# Mutating a nanobody against bacterial Hsp90

A binder facing greasy side chains interspersed with acidic ones has to cover the first without leaving the second stripped of water and of polar partners. That was the problem posed by this site on the molecular chaperone Hsp90 from Veillonellaceae, where helices bearing phenylalanine, methionine and glutamate met loops with exposed backbone. Every structure and every verdict on binding here was computed, not measured.

Target sequence, possibly a single domain: MTHEELKAKVQALADAASSNETVKAFANEWLAAEGTDKQAGLTKELPTVVKENIALIDETIDFMGSSTAAELFGKEAAHAMLKHAEEIKAQGAEFCDCPGCIACKDIIDHLDEI

Starting nanobody: EVQLVESGGGLVQPGGSLRLSCAASGFTLSDYIMSWVRQAPGKGLEWIGTIFYDGDTYYNPSLKSLVTISRDNSKNTLYLQMNSLRAEDTATYYCAAVSYSGRGTYPRGGHYWGQGTTVTVSS

Computed backbone of the complex, before any changes:
Amino acid sequence: MTHEELKAKVQALADAASSNETVKAFANEWLAAEGTDKQAGLTKELPTVVKENIALIDETIDFMGSSTAAELFGKEAAHAMLKHAEEIKAQGAEFCDCPGCIACKDIIDHLDEI
Amino acid sequence: EVQLVESGGGLVQPGGSLRLSCAASGFTLSDYIMSWVRQAPGKGLEWIGTIFYDGDTYYNPSLKSLVTISRDNSKNTLYLQMNSLRAEDTATYYCAAVSYSGRGTYPRGGHYWGQGTTVTVSS
Repeated sequence: MTHEELKAKVQALADAASSNETVKAFANEWLAAEGTDKQAGLTKELPTVVKENIALIDETIDFMGSSTAAELFGKEAAHAMLKHAEEIKAQGAEFCDCPGCIACKDIIDHLDEI
Repeated sequence: EVQLVESGGGLVQPGGSLRLSCAASGFTLSDYIMSWVRQAPGKGLEWIGTIFYDGDTYYNPSLKSLVTISRDNSKNTLYLQMNSLRAEDTATYYCAAVSYSGRGTYPRGGHYWGQGTTVTVSS
């Protein structure tokens, strides 16, 4: 994986509306450190950050079935989100398919190239 | 600035069809879960359906045969096609955008609503 390919993957973490604050802050710090020794150090932390912040599909199912999700998104939308998560799990998904988690998984799937 | 603008409402006869549009600006529509919701006069909000990041759609079972949600990512626009309209479909129709973390943390700016477009089904 080239540096530009890695940068594009880290940019996707920063850009995803669904990335949590930890992931966004890390991605922005990594991008801001472009061309410095600090970026190399942050790259060593990248695997831990993405693995700790990607949601397992069962975590998403548990959340979307909760009263908190119904309060946040509305009962019907939360139910649709629950049904969607159950369907992708049945199709073999291990993780949530929101853009933030997709960006995390893309990095996880290429860790041997970092 | 994030903005959702619905359009395409108006007066339609029973049995007619109508396509509503929801134009998004300030964000990429496909990065969000998008919903159509309506409110009949004097009634609460009624969910119509939701389209996900991958294009999968889910509908209110009572409306599923009458509505279709689609999007055109090149125009950053969401659509609601409604067929076989009835007087009971008279309502203000809203689009809404939602983003979430899979662990339920609140995303920054995670809920946006348009101002609505009014559909009147009447002879």

Residues are numbered sequentially along each chain, without an antibody numbering scheme. Each round mutated the working design, the best variant so far, and was compared with it.

## Round 1: D31G, Y53L, S99G and G104T

The predicted effect of D31G, Y53L, S99G and G104T was weaker binding, and the starting design stayed. Beforehand, the nanobody's Y53, in CDR2, had rested on target D97, C98 and P99, and S99, in CDR3, had hydrogen-bonded to the backbone of target S18. Binder D31 and G104 had only grazed the site. The variant could not be placed reliably, so its contacts were unknown and no single mutation could be blamed.

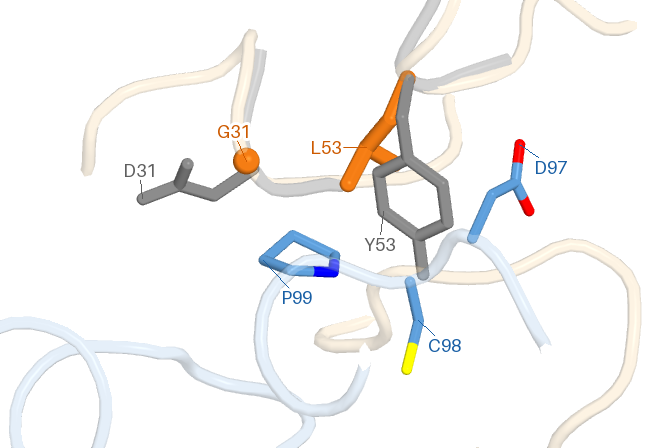
Y53L and D31G, with the variant laid onto the earlier pose, showing old side chains in gray, new ones in orange and target D97, C98 and P99 in blue. These views use one predicted model apiece and draw its polar contacts as dashes; the description keeps to bonds found in a majority of the models.

## Round 2: F52Y, V98I, S99T and G110E

For binding to the target, F52Y, V98I, S99T and G110E were together predicted to be beneficial, and all four entered the working design. In CDR3, I98 kept valine's contact with target F73 and also reached M81, while T99 gave up the bond to target S18 and E110 found no steady partner. In CDR2, Y52 held target M81 and H84 but lost A80. Isoleucine's extra carbon may have improved hydrophobic packing, though it was not tested alone.

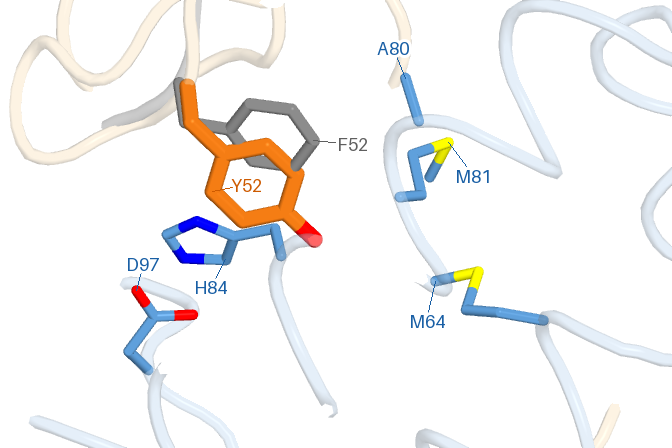
F52Y with target M64, A80, M81, H84 and D97.

## Round 3: G102I

G102I amounted to a large upgrade in predicted binding and was carried forward. This CDR3 glycine had only brushed target S18, whereas isoleucine lay against target A55, E59, T60 and F63. Nearby, binder Y100 traded target F73 for F63 and C96. The branched hydrocarbon probably buried a patch that glycine, lacking a side chain, could not cover, and it may also have stiffened the loop.

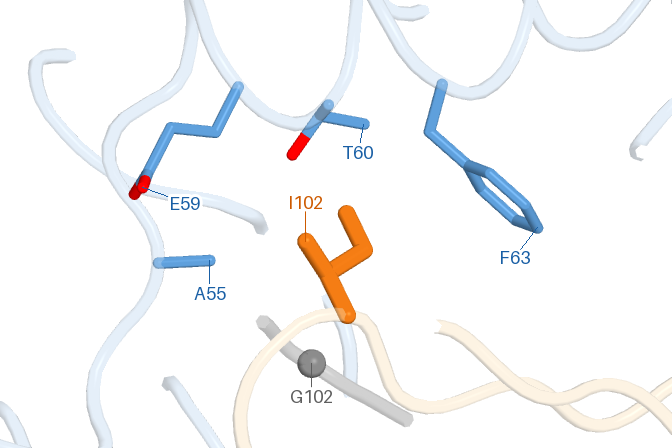
G102I with target A55, E59, T60 and F63, the old binder laid onto the new pose.

## Round 4: R103Y

R103Y was expected to weaken binding and was dropped. The CDR3 arginine had formed a salt bridge with target E59, a hydrogen bond to the backbone of E52 and, through its own backbone, another to N20. Tyrosine still covered target N53, I54 and A55 and touched N20, but offered only an uncharged hydrogen bond to E59. Binder S101 and I102 lost contacts too. A flexible, positive side chain seemed better suited to this acidic stretch.

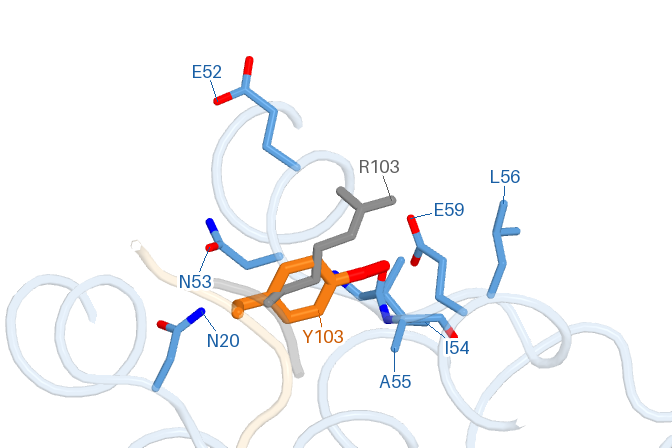
R103Y with target N20, E52, N53, I54, A55 and E59.

## Round 5: Y52F

For modelled binding, Y52F was neutral, and the working design kept tyrosine. Both rings met target M81 and H84. Phenylalanine added A80, while binder Y58 lost a hydrogen bond to target H84 and binder Y100 lost target F63. The hydroxyl appeared dispensable, suggesting that the gain in round 2 came from the other mutations.

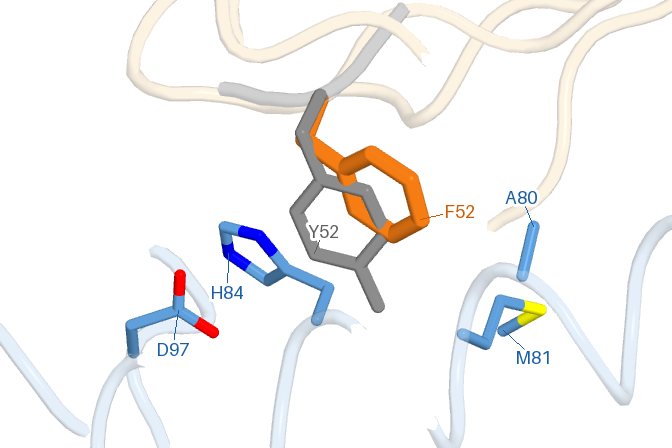
Y52F with target A80, M81, H84 and D97.

## Round 6: Y53W

Y53W counted as a neutral mutation for predicted binding and was not kept. Tryptophan covered the same target loop as tyrosine, D97 to P99, and added hydrogen bonds to D97 and its backbone. Such bonds often merely replace bonds to water, which may be why they brought no clear gain.

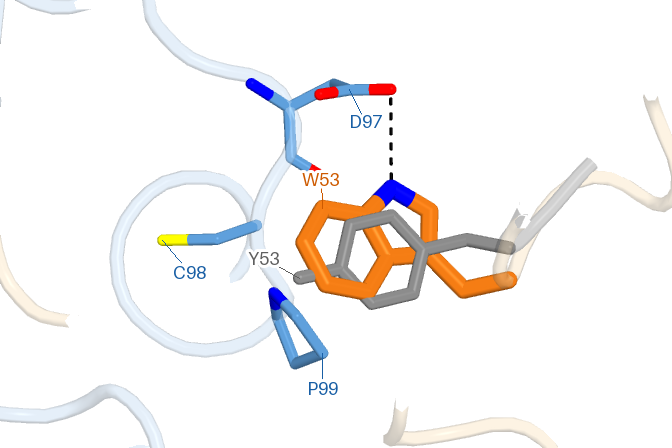
Y53W with target D97, C98 and P99.

## Round 7: I33H, Y58H, T99M and I102D

The computed effect of I33H, Y58H, T99M and I102D was much weaker binding, so the set was discarded. The nanobody adopted a different pose. Its CDR1 residue 33 moved from target M81 to F73, and M99 remained marginal. In CDR2, Y58 had contacted target A80 and hydrogen-bonded to H84 and E87, but histidine held nothing steadily. Binder D102 left isoleucine's patch for target P99. A carboxylate would plausibly be repelled by target E59, although the four effects could not be separated.

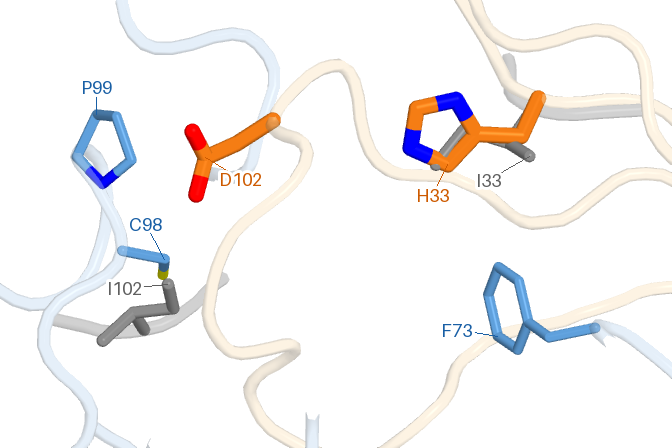
I102D and I33H with target F73, C98 and P99, the old binder laid onto the new pose.

## Round 8: Y52S, T99L, S101N and G109I

Y52S, T99L, S101N and G109I were predicted to be strongly detrimental, and none was kept. The set removed the ring lying on target M81 and H84, replaced the CDR3 serine bonded to the backbone of target S18, and enlarged two residues at the fringe of the interface. Lost packing and crowding were both possible causes, but no dependable pose emerged to distinguish them.

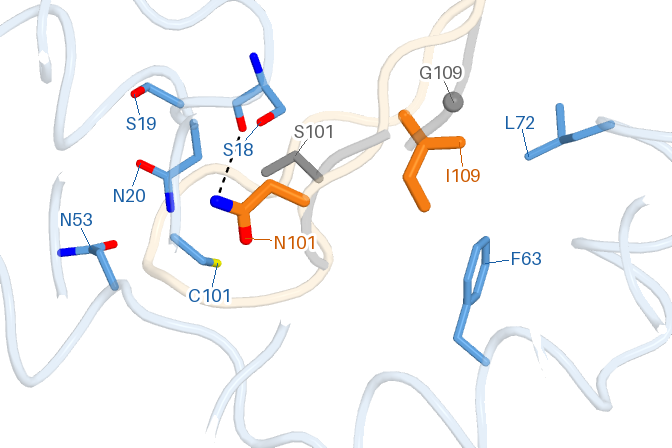
S101N and G109I with target S18, S19, N20, F63 and L72.

## Round 9: H111S

H111S was an upgrade to predicted binding and joined the working design. Histidine, near the end of CDR3, had leaned on target F73, whereas the smaller serine only skimmed L72 and F73. The contacts did not explain the improvement.

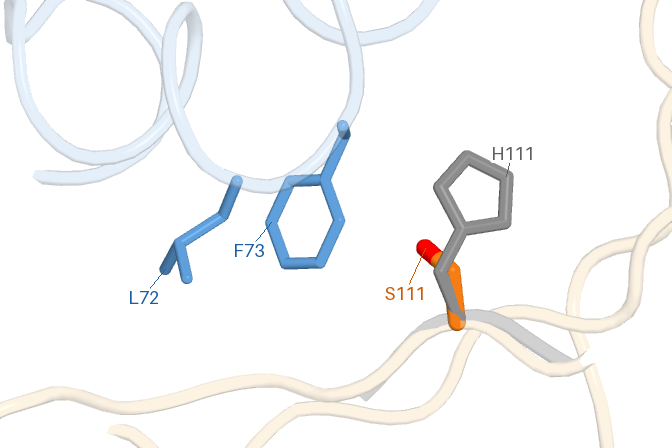
H111S with target L72 and F73.

## Round 10: Y52F, I98V, S101T and P107Y

With Y52F, I98V, S101T and P107Y, binding was expected to get weaker, and the working design stood. All four positions kept their partners, with F52 adding target A80 and T101 adding target N20. Elsewhere, binder S111 gained a bond to the backbone of target L72, but Y58 lost its bond to target H84 and its packing against E87, and Y100 lost target M81. Those indirect losses may have outweighed the gains.

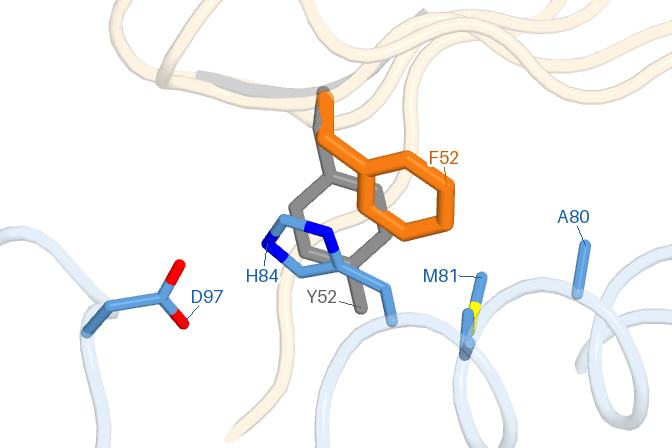
Y52F with target A80, M81, H84 and D97.

## Round 11: Y52F

Tried alone on the design carrying S111, Y52F was again neutral for predicted binding, and tyrosine stayed. Phenylalanine added target A80 to M81 and H84, binder D56 replaced Y58 as the hydrogen-bond partner of target H84, and binder Y100 lost target F63. Y52F alone was therefore unlikely to explain round 10.

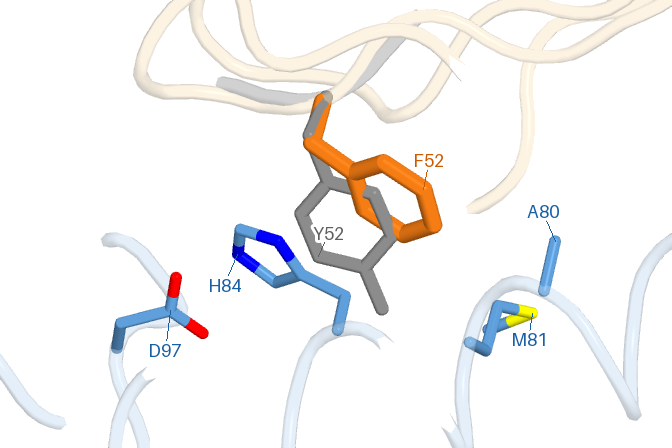
Y52F beside target A80, M81, H84 and D97.

## Round 12: P107Y

P107Y came out as a neutral mutation for modelled binding and was left behind. In CDR3, tyrosine kept proline's contact with target F63 and reached T68. Binder S101 gained contact with target N20 but lost its bond to S18, and binder R103 lost its bonds to target N20 and E52. Added packing may have offset lost hydrogen bonds.

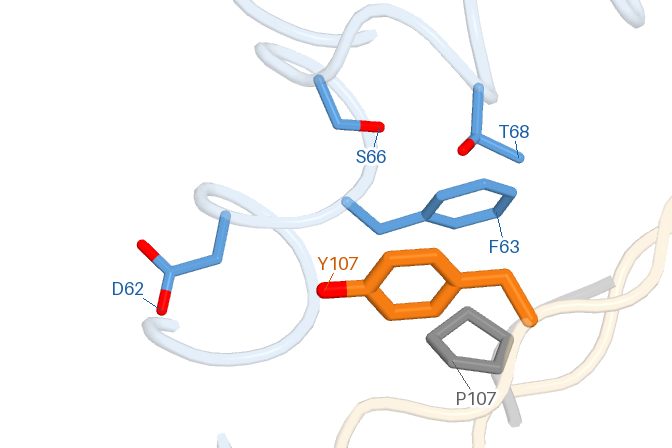
P107Y with target D62, F63, S66 and T68.

## Round 13: Y100M

The predicted effect of Y100M was far weaker binding, so tyrosine was retained. From CDR3, its ring had nestled among target F63, M64, M81, C96 and C98, while methionine reached only M64. Added contact between binder R103 and target E59 did not compensate. Hydrophobicity alone was apparently insufficient, since a broad, rigid ring could span helix and loop residues that a slender chain missed.

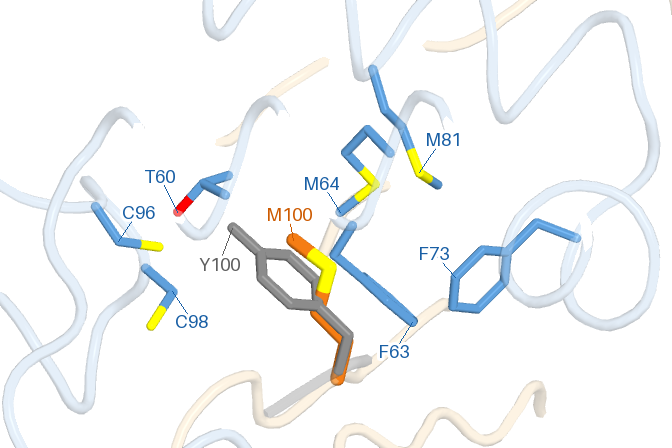
Y100M with target F63, M64, F73, M81, C96 and C98.

## Round 14: Y32W, D56T, T99F and R108K

For computed binding, Y32W, D56T, T99F and R108K were detrimental, and the set was dropped. Binder W32 kept tyrosine's contact with target A17, which F99 now covered too. T56 removed a negative charge near target E87, and K108 formed a salt bridge with target E21, which arginine had scarcely reached. Binder Y100 exchanged target F63 for T60. These mostly favorable-looking changes did not account for the result.

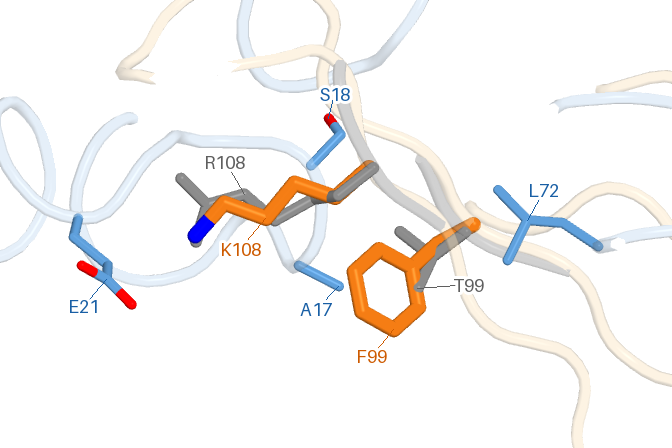
R108K and T99F with target A17, S18, E21 and L72.

## Round 15: T50F

T50F was best read as neutral for predicted binding and was not adopted. The CDR2 threonine had just reached target A77, while phenylalanine covered A77, A80 and M81. However, binder Y58 lost packing against target E87, and binder Y100 lost target F63 and M81. The ring may have gained its contacts at its neighbors' expense.

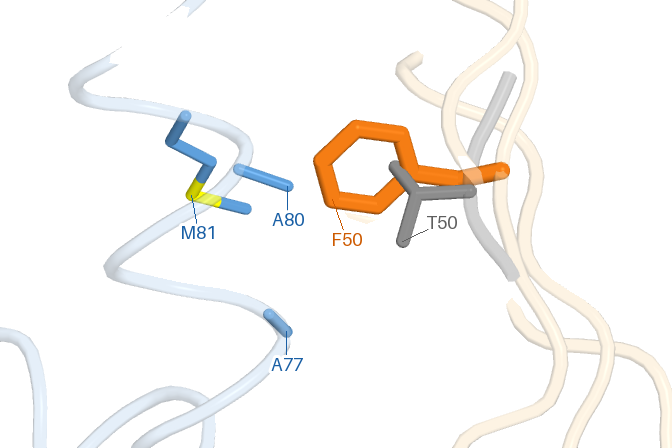
T50F with target A77, A80 and M81.

## Round 16: S35N, T50S, Y100R and R103K

S35N, T50S, Y100R and R103K were expected to weaken binding greatly, and the working design was unchanged. Binder residues 35 and 50 lost their faint contact with target A77. K103 preserved the salt bridge to target E59 and bonded to the backbone of I54, but lost the bonds to N20 and E52. R100, like methionine before it, reached only target M64. Given round 13, losing that ring was a likely contributor, perhaps aggravated by placing a charge among nonpolar residues.

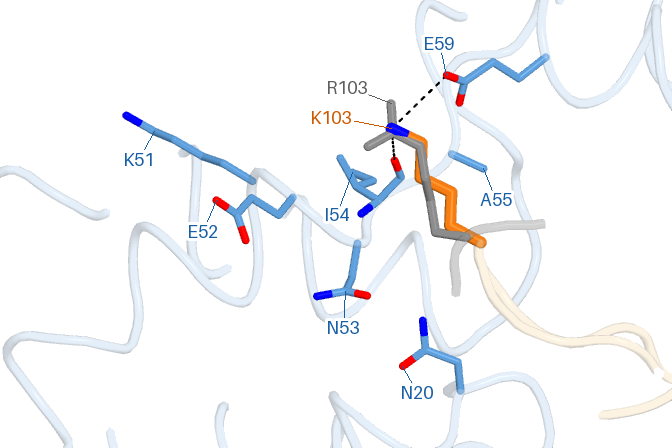
R103K with target N20, E52, N53, I54, A55 and E59.

## The resulting design

The best variant was that of round 9, carrying F52Y, V98I, S99T, G102I, G110E and H111S. It was predicted to bind far better than the start, with a confidently modelled interface.

Final nanobody: EVQLVESGGGLVQPGGSLRLSCAASGFTLSDYIMSWVRQAPGKGLEWIGTIYYDGDTYYNPSLKSLVTISRDNSKNTLYLQMNSLRAEDTATYYCAAITYSIRGTYPRGESYWGQGTTVTVSS

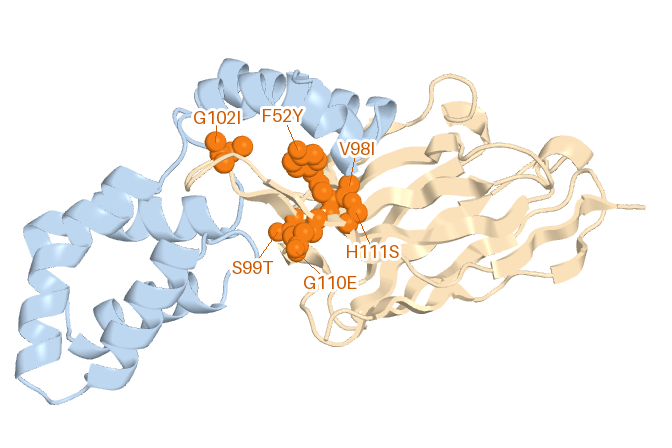
The whole final complex, with the target pale blue, the binder pale orange and side chains that differ from the start as orange spheres.

## What this target wants from a binder

The predictions favored a CDR3 with three complementary side chains. An aromatic ring at binder position 100 spanned the target's hydrophobic cluster around F63, M64 and M81. A branched hydrophobic residue at 102 covered target A55, T60 and F63, and arginine at 103 paired with target E59 while bonding to nearby backbone.

Around this core, the preferred design placed rings at binder positions 52 and 58 against the target helix bearing H84, and at 53 against the target's D97 to P99 loop. Phenylalanine served about as well as tyrosine at 52, as did tryptophan at 53. Serine was favored over histidine at 111, while support for isoleucine at 98 came only from combined mutations.

The predictions argued against replacing the ring at 100 with a flexible chain, leaving glycine at 102 or exchanging arginine at 103 for tyrosine. Less certainly, they disfavored an acid at 102, serine at 52 and histidine at 58. Extra contacts from larger rings at 50, 53 and 107 brought no clear predicted benefit, so a new contact was worth weighing against what its neighbors lost.